Mutating a minibinder against B9 domain-containing protein 2

The target is B9 domain-containing protein 2 from Crustacea.

Target sequence: MAEVHVIGQVTGGEGFTDASIFCKWSLQLGGGWRVVEGLSEGQTQADKSQSGEKVTWSHPIDLHLSTRGIQGWPRLLIQVYRQDDFGRIDLCGYGVLHIPSRPGHHTVTCPTWRPTGTLTEELRRAFLGGGPQLLSAEFMHSALERYRLHTVPSGVVHLELGILLRNFEKHGIMY

Starting binder sequence: GDDDDDDDDEEELDLLFPLAAAIIDVINPDAVILGAIEDGSEVTAFFRIGDRYFELVIRADTGSIKFREVSEEEVRRALN

Structure prediction before any mutation:
Amino acid sequence: MAEVHVIGQVTGGEGFTDASIFCKWSLQLGGGWRVVEGLSEGQTQADKSQSGEKVTWSHPIDLHLSTRGIQGWPRLLIQVYRQDDFGRIDLCGYGVLHIPSRPGHHTVTCPTWRPTGTLTEELRRAFLGGGPQLLSAEFMHSALERYRLHTVPSGVVHLELGILLRNFEKHGIMY
Amino acid sequence: GDDDDDDDDEEELDLLFPLAAAIIDVINPDAVILGAIEDGSEVTAFFRIGDRYFELVIRADTGSIKFREVSEEEVRRALN
Repeated sequence: MAEVHVIGQVTGGEGFTDASIFCKWSLQLGGGWRVVEGLSEGQTQADKSQSGEKVTWSHPIDLHLSTRGIQGWPRLLIQVYRQDDFGRIDLCGYGVLHIPSRPGHHTVTCPTWRPTGTLTEELRRAFLGGGPQLLSAEFMHSALERYRLHTVPSGVVHLELGILLRNFEKHGIMY
Repeated sequence: GDDDDDDDDEEELDLLFPLAAAIIDVINPDAVILGAIEDGSEVTAFFRIGDRYFELVIRADTGSIKFREVSEEEVRRALN
């Protein structure tokens, strides 16, 4: 059984202007993977940059994963939120980070995107007003296409990730 | 790993989890996503609202979207 240790941090963000900003992260795994130790999600505290450009979180990630193979390699969903002075929270970016597969230290930048207001409202109407029977392969394909076409670039999230692999040699991964 | 021309399939899988997260936010913006399992064109996202646990299953090939309440133990078995 092969093992991956991911030790590092969600260091901060850049390009998320004019608010208190915090980040949530969540783990996506293929079915042959397991979390042996650590949390599969986390949330940073909020930070507000003096310049309005950079935030610093230094939020630790400490994961121990096991797997039977390399299929379904771990990814992180990154969600960035802003909080206004009244405590209102809005999504201002999301992105997916493929966890590095090479052992050693990695400085990683995760670009983010945000949905346009019309896309967000369309999803709200579909799921609050419809039901599973209004959702079909045609709707799903259209929703994915709208995600691609109706999202705009947002800021970036910086991570520092140390990767340690054990027992991967029979799968052709040698470091 | 060799990167070849399969990037389109990987890009679609890269969108399923964000789409699941967007749906979960519509269901309840206080939800905490606990993780997800992917298998081919299917993503199962687990989330918590207070002390209650749920899963959302999205299948891009069939267009199926289902969610149901689950136990904490079911989530642990899937992720741990």

Every structure and every effect on binding described here is computed rather than measured.

The first mutant of the binder has isoleucine in place of Phe17, asparagine in place of Asp61 and glutamate in place of Leu79. Its predicted engagement with the target fades sharply, leaving no reliable pose. In the starting design, our first template, Phe17 rests against the target's Ser26, Gln28 and Leu77, and Leu79 shares a backbone hydrogen bond with its Val35. Asp61 has no lasting contact. Losing the broad aromatic ring may hurt, but the three effects cannot be separated.

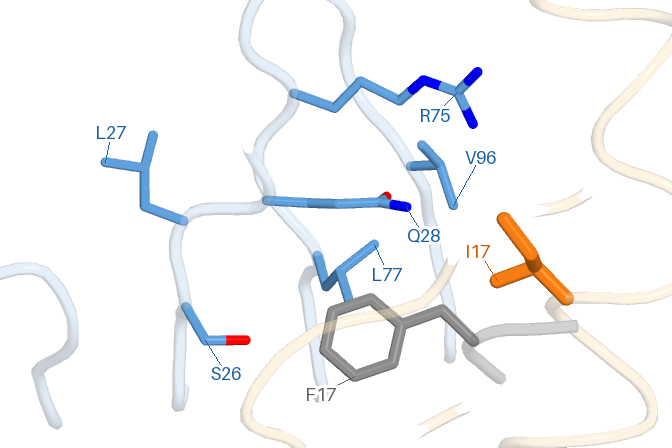
Isoleucine in place of Phe17 near the target's Ser26, Gln28 and Leu77, with the old side chain gray, the new one orange and target residues blue. These views use one predicted model apiece and draw its polar contacts as dashes; the text follows the consensus of the predictions, so the two can differ.

Next come aspartate in place of Glu11, glutamine in place of Ile23 and arginine in place of Asp61. In simulations, this mutant binds far less favorably than the template and has no dependable placement. Glu11 only grazes the target's Arg148, whereas Ile23 sits against its Phe127. A polar amide is a poor substitute in such a greasy contact, which makes Gln23 a plausible suspect.

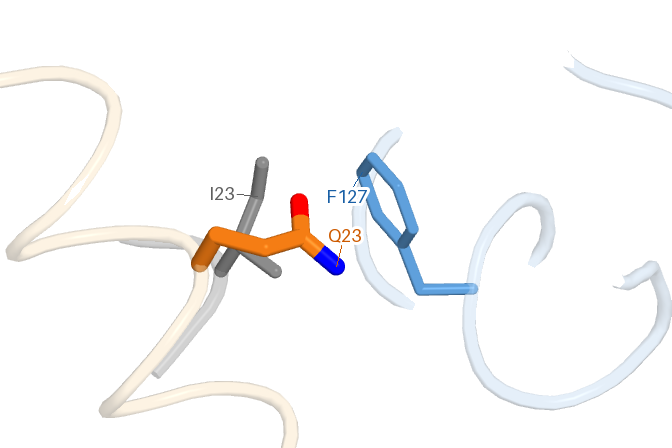
Glutamine in place of Ile23, laid onto the template's pose beside the target's Phe127.

Arginine in place of Glu11, asparagine in place of Gly63 and proline in place of Arg77 are predicted to make a much poorer binder, whose position is uncertain. All three original residues merely brush the target, Gly63 at Ser136, Ala137 and Met140. Contacts explain little here, though a proline could disrupt the binder's second helix and asparagine might crowd the space by glycine.

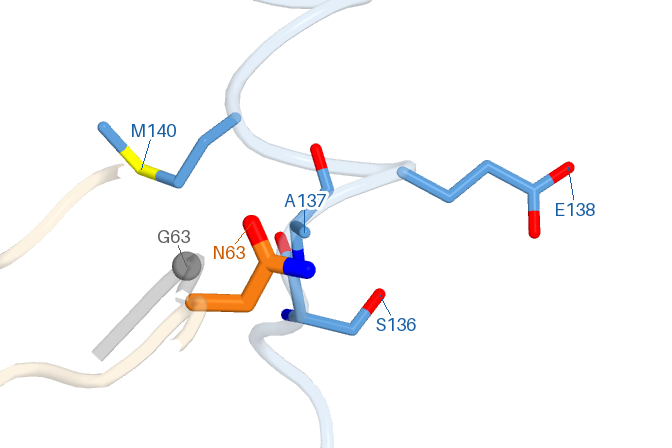
Asparagine in place of Gly63, laid onto the template's pose near the target's Ser136, Ala137 and Met140.

With aspartate in place of Glu10 and glycine in place of Ala36, affinity is expected to be higher. In the first helix, Glu10 leaned on the target's His98, while the shorter Asp10 forms a salt bridge with its Arg75. In the first strand, Gly36 gives up alanine's contact with the target's Gln28 but keeps the backbone hydrogen bonds to Leu27 and Leu29. The binder's Phe17 also trades the target's Ser26 and Leu77 for Arg75. Either mutation could be responsible, and both enter the template.

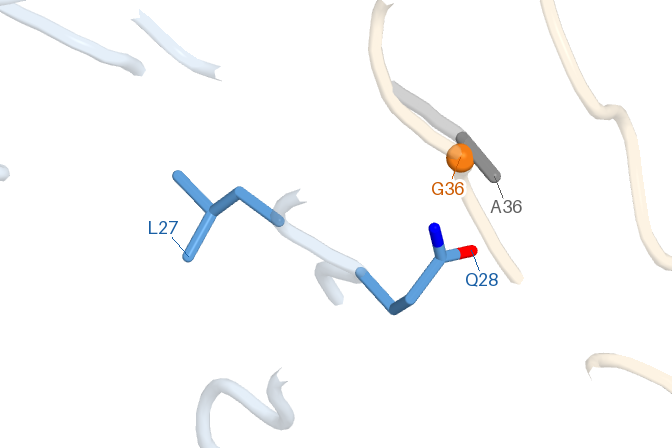
Glycine in place of Ala36, beside the target's Leu27 and Gln28.

With lysine in place of Leu79, engagement likely fades a great deal, and no trustworthy pose emerges. Leu79, in the second helix, bonds to the target's Val35 through its backbone. Lysine can offer the same backbone atoms, so that contact does not explain the loss, and the template keeps its leucine.

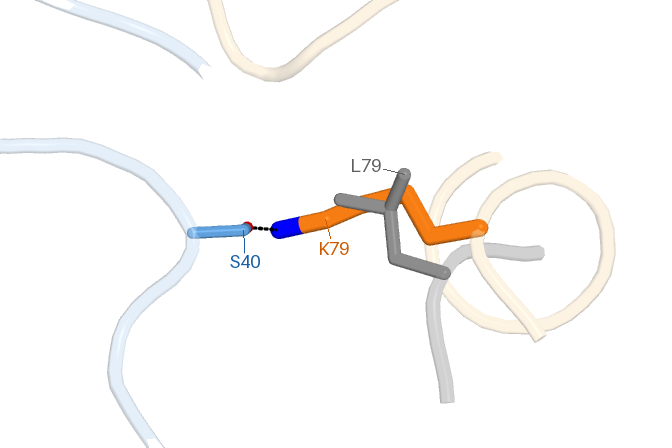
Lysine in place of Leu79, near the target's Ser40.

The mutant with arginine in place of Asp14 binds far less favorably in simulations, without settling into a credible complex. Asp14 forms a salt bridge with the target's Arg75 and both touches and hydrogen-bonds to its His98. Reversing the charge would remove the salt bridge and bring two positive groups together. Since this is the only mutation, it is good evidence that an acid suits this spot.

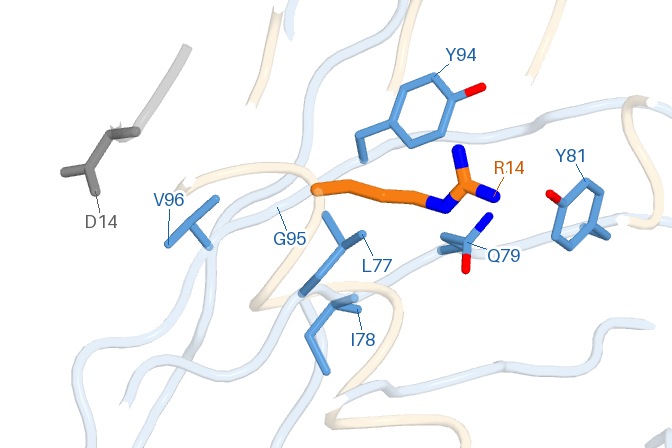
Arginine in place of Asp14, laid onto the template's pose with the target's Leu77, Tyr94 and Val96 among the residues drawn.

Glycine in place of Ala21, arginine in place of Ala22 and methionine in place of Phe67 are predicted to leave a far poorer binder with no clear pose. Both alanines lie against the target's Tyr94, while Phe67 makes no consistent contact. Glycine tends to loosen a helix, and arginine would bring charge to a largely nonpolar patch. Either could contribute, as could the loss of the phenylalanine.

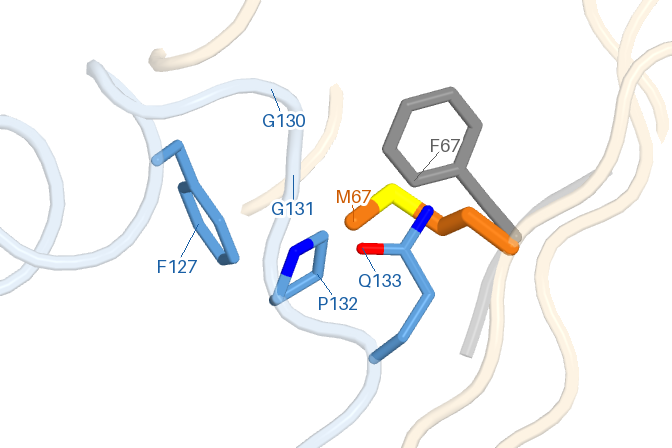
Methionine in place of Phe67, laid onto the template's pose near the target's Phe127, Gly131 and Pro132.

Once alanine is in place of Pro29, predicted affinity is much lower. This loop proline only skims the target's Lys24, and alanine holds no contact. Elsewhere, the target's Arg75 switches its salt bridge from the binder's Asp10 to Glu38. So little direct contact hardly accounts for the drop. Perhaps the rigid proline sets the turn between the first helix and the first strand.

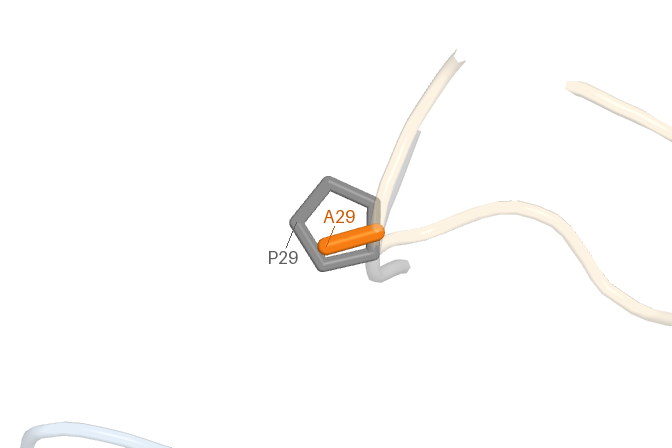
Alanine in place of Pro29, with no target residue close enough to be drawn.

The next mutant carries methionine in place of Phe17, alanine in place of Ile37 and isoleucine in place of Glu38. Its engagement likely weakens greatly, and it cannot be placed with confidence. In the template, Phe17 lies against the target's Gln28 and Arg75, Ile37 lightly touches the stretch from Leu29 to Gly31, and Glu38 pairs its backbone with Leu29 and Gly31. Replacing Phe17 again accompanies a large loss, but again with other mutations present.

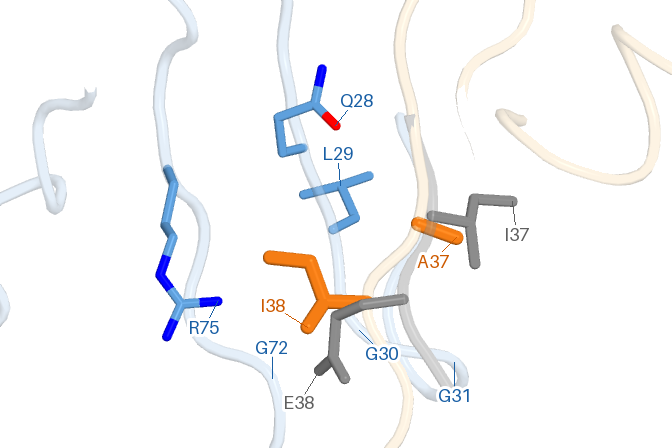
Isoleucine in place of Glu38 and alanine in place of Ile37, near the target's Gln28, Leu29, Gly30 and Gly31.

With methionine in place of Ala22, the simulated complex is more favorable than the template's. Alanine reached only the target's Tyr94. Methionine keeps that contact and extends to Pro115, Leu119, Leu123 and Tyr147. Its long, flexible, nonpolar side chain appears to fill a hydrophobic pocket that alanine left mostly empty. The gain belongs to this single mutation, and Met22 joins the template.

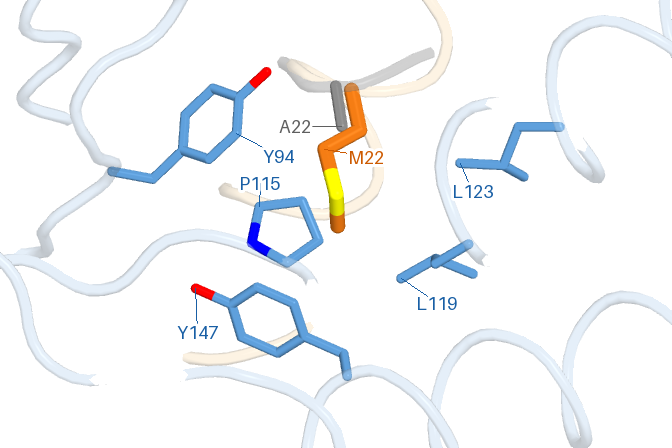
Methionine in place of Ala22, among the target's Tyr94, Pro115, Leu119, Leu123 and Tyr147.

Arginine in place of Phe67, together with lysine in place of Leu79, is predicted to give a poorer binder. Phe67 now rests on the target's Pro132, whereas arginine just brushes Gly130 and Gly131. Lys79 keeps the backbone bond to the target's Val35 and adds a hydrogen bond to Ser40, so lysine here is compatible with a bound pose in this setting. The binder's Gly63 and Ile65 gain backbone bonds to the target's Leu135 and Gln133, but its Leu19 and Ile58 lose the target's Met140. The new hydrogen bonds may not repay the lost nonpolar packing.

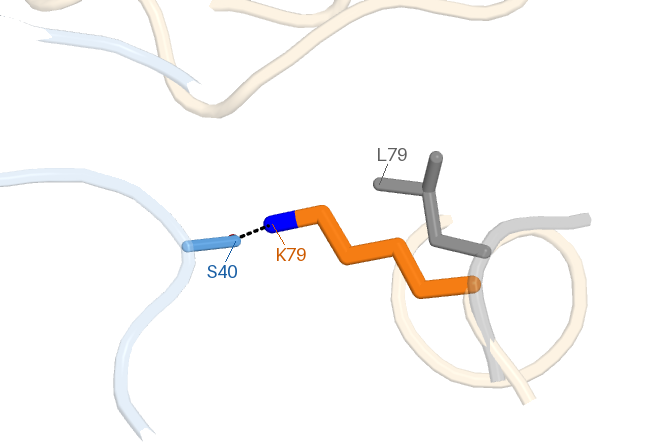
Lysine in place of Leu79, shown with the target's Ser40.

With isoleucine in place of both Pro18 and Gly35, and serine in place of Glu38, affinity is expected to rise. Ile18 retains proline's contacts with the target's Tyr94, Val96 and Tyr147, drops Leu77, and may allow a more regular helix. Ile35 touches the target only lightly, as glycine did, but isoleucine generally favors strands. Ser38 preserves the backbone pairing with the target's Leu29 and Gly31 and adds a hydrogen bond to the Leu29 backbone. The credit cannot be divided, and all three go into the template.

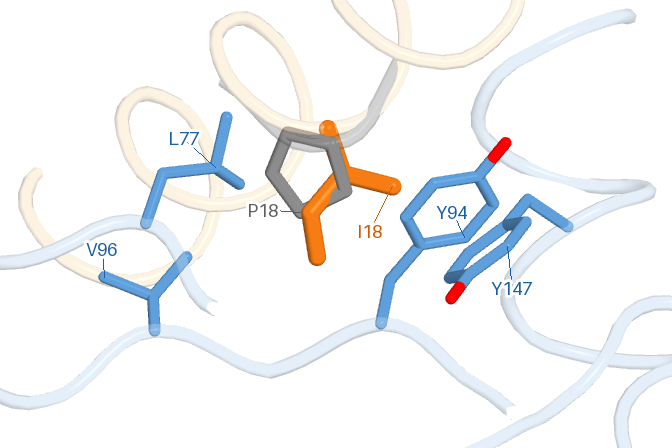
Isoleucine in place of Pro18, near the target's Leu77, Tyr94, Val96 and Tyr147.

With alanine in place of Thr62, engagement likely remains steady. The loop threonine shares a backbone hydrogen bond with the target's Ala137, while alanine keeps no regular contact. That bond seems dispensable, but there is no gain either, so Thr62 stays.

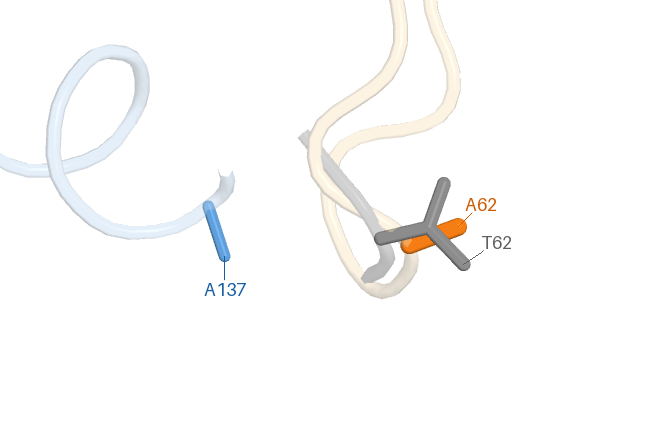
Alanine in place of Thr62, next to the target's Ala137.

A mutant with glycine in place of Ile23, alanine in place of Asp30 and asparagine in place of Asp61 binds far less favorably in simulations and finds no convincing pose. The two aspartates only graze the target, at Lys24 and Ala137 respectively, while Ile23 nestles against its Leu123 and Phe127. Glycine would remove that packing, consistent with the earlier suspicion about glutamine. However, both mutants also replace Asp61, so the case against changing Ile23 is circumstantial.

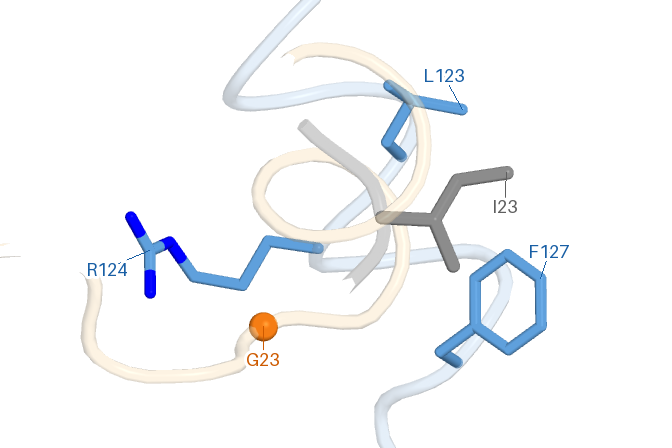
Glycine in place of Ile23, laid onto the template's pose near the target's Leu123, Arg124 and Phe127.

Methionine in place of Ile37 is predicted to leave binding about the same. Isoleucine skims the target's Leu29, Gly30 and Gly31, and methionine only Leu29. The binder's Ile35 settles against the target's Ser40, while Ser38 loses its extra hydrogen bond. Position 37 seems able to take either nonpolar side chain, and the template is unchanged.

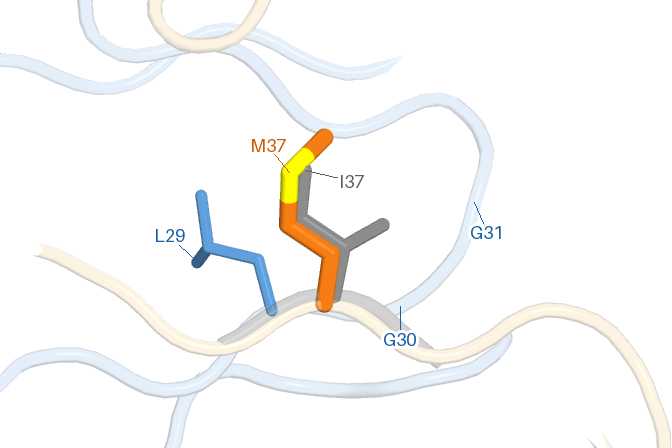
Methionine in place of Ile37, beside the target's Leu29, Gly30 and Gly31.

Once glutamate is in place of Asp10 and isoleucine in place of Glu12, expected affinity is essentially unchanged. Glu10 keeps the salt bridge and backbone hydrogen bond with the target's Arg75, though not the contact with His98. Glu12 was only brushing the target's Leu144 and Arg148, and isoleucine finds no steady partner. Either acid appears to serve at position 10 in this template, which cautions against crediting the earlier gain to aspartate alone. Neither mutation is kept.

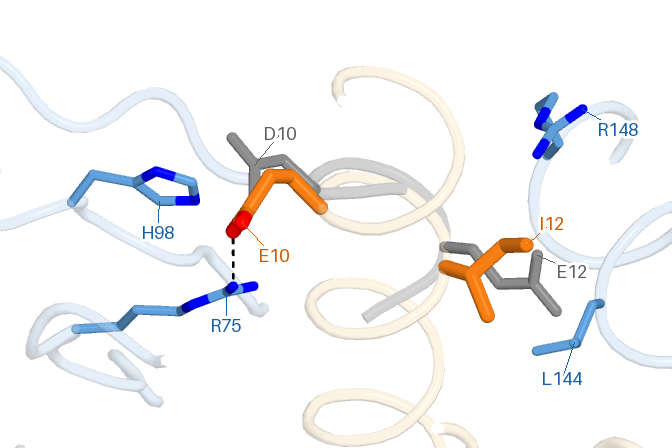
Glutamate in place of Asp10 and isoleucine in place of Glu12, with the target's Arg75, His98, Leu144 and Arg148.

With arginine in place of Leu34, predicted engagement falls steeply. Leu34, in the first strand, makes a backbone hydrogen bond to the target's Ser40, whereas arginine has no stable contact and the whole pose shifts. The binder's Ala31 and Val32 lose the target's Lys24 and Glu41, and Asp10 loses its backbone bond to Arg75, although Asp25 gains packing on Tyr94. The long, charged side chain may disturb how the strand sits against the target.

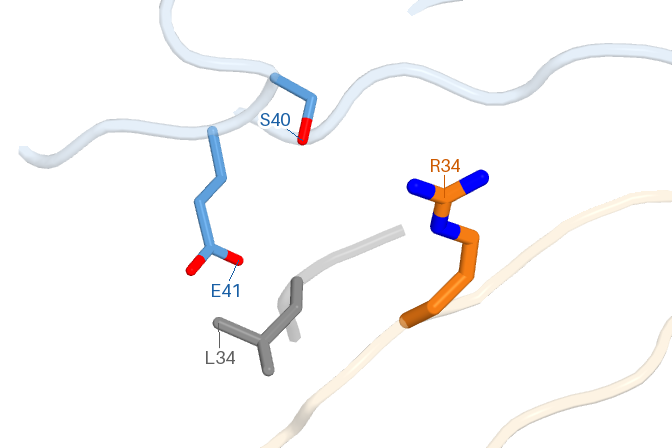
Arginine in place of Leu34, near the target's Ser40 and Glu41.

The best design overall carries Asp10, Ile18, Met22, Ile35, Gly36 and Ser38. It is predicted to bind far better than the starting design, with a confidently modelled interface.

Final binder sequence: GDDDDDDDDDEELDLLFILAAMIIDVINPDAVILIGISDGSEVTAFFRIGDRYFELVIRADTGSIKFREVSEEEVRRALN

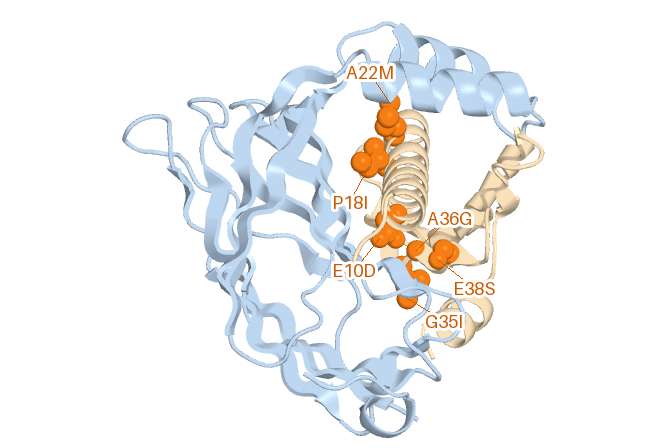
The final complex, with the target pale blue, the binder pale orange and the side chains that differ from the start as orange spheres.

For this target, the predictions favor a binder helix with an acidic end and a nonpolar face. Aspartate at position 14 meets the target's Arg75 and His98, supported by either acid at position 10. Further along, Phe17 covers the target's Gln28 and Arg75, and Ile18 lies on Tyr94, Val96 and Tyr147. The clearest gain comes from a long hydrophobic side chain at position 22, reaching from the target's Tyr94 to Pro115, Leu119, Leu123 and Tyr147. Nonpolar residues at binder positions 19, 23, 58, 65 and 67 together cover the target's Leu123, Phe127, Leu135, Met140 and Leu144.

The predictions also favor a strand that pairs its backbone with the target's Leu27, Leu29 and Gly31, using small residues at positions 36 and 38, with Leu34 and the preceding loop's Pro29 preserved. Positions 37 and 62 tolerate the modest changes tried. They disfavor a positive charge at position 14 or 34 and, less clearly, at 79. Replacing Phe17, Ile23 or Phe67 also looks risky, although that evidence comes only from combined mutations.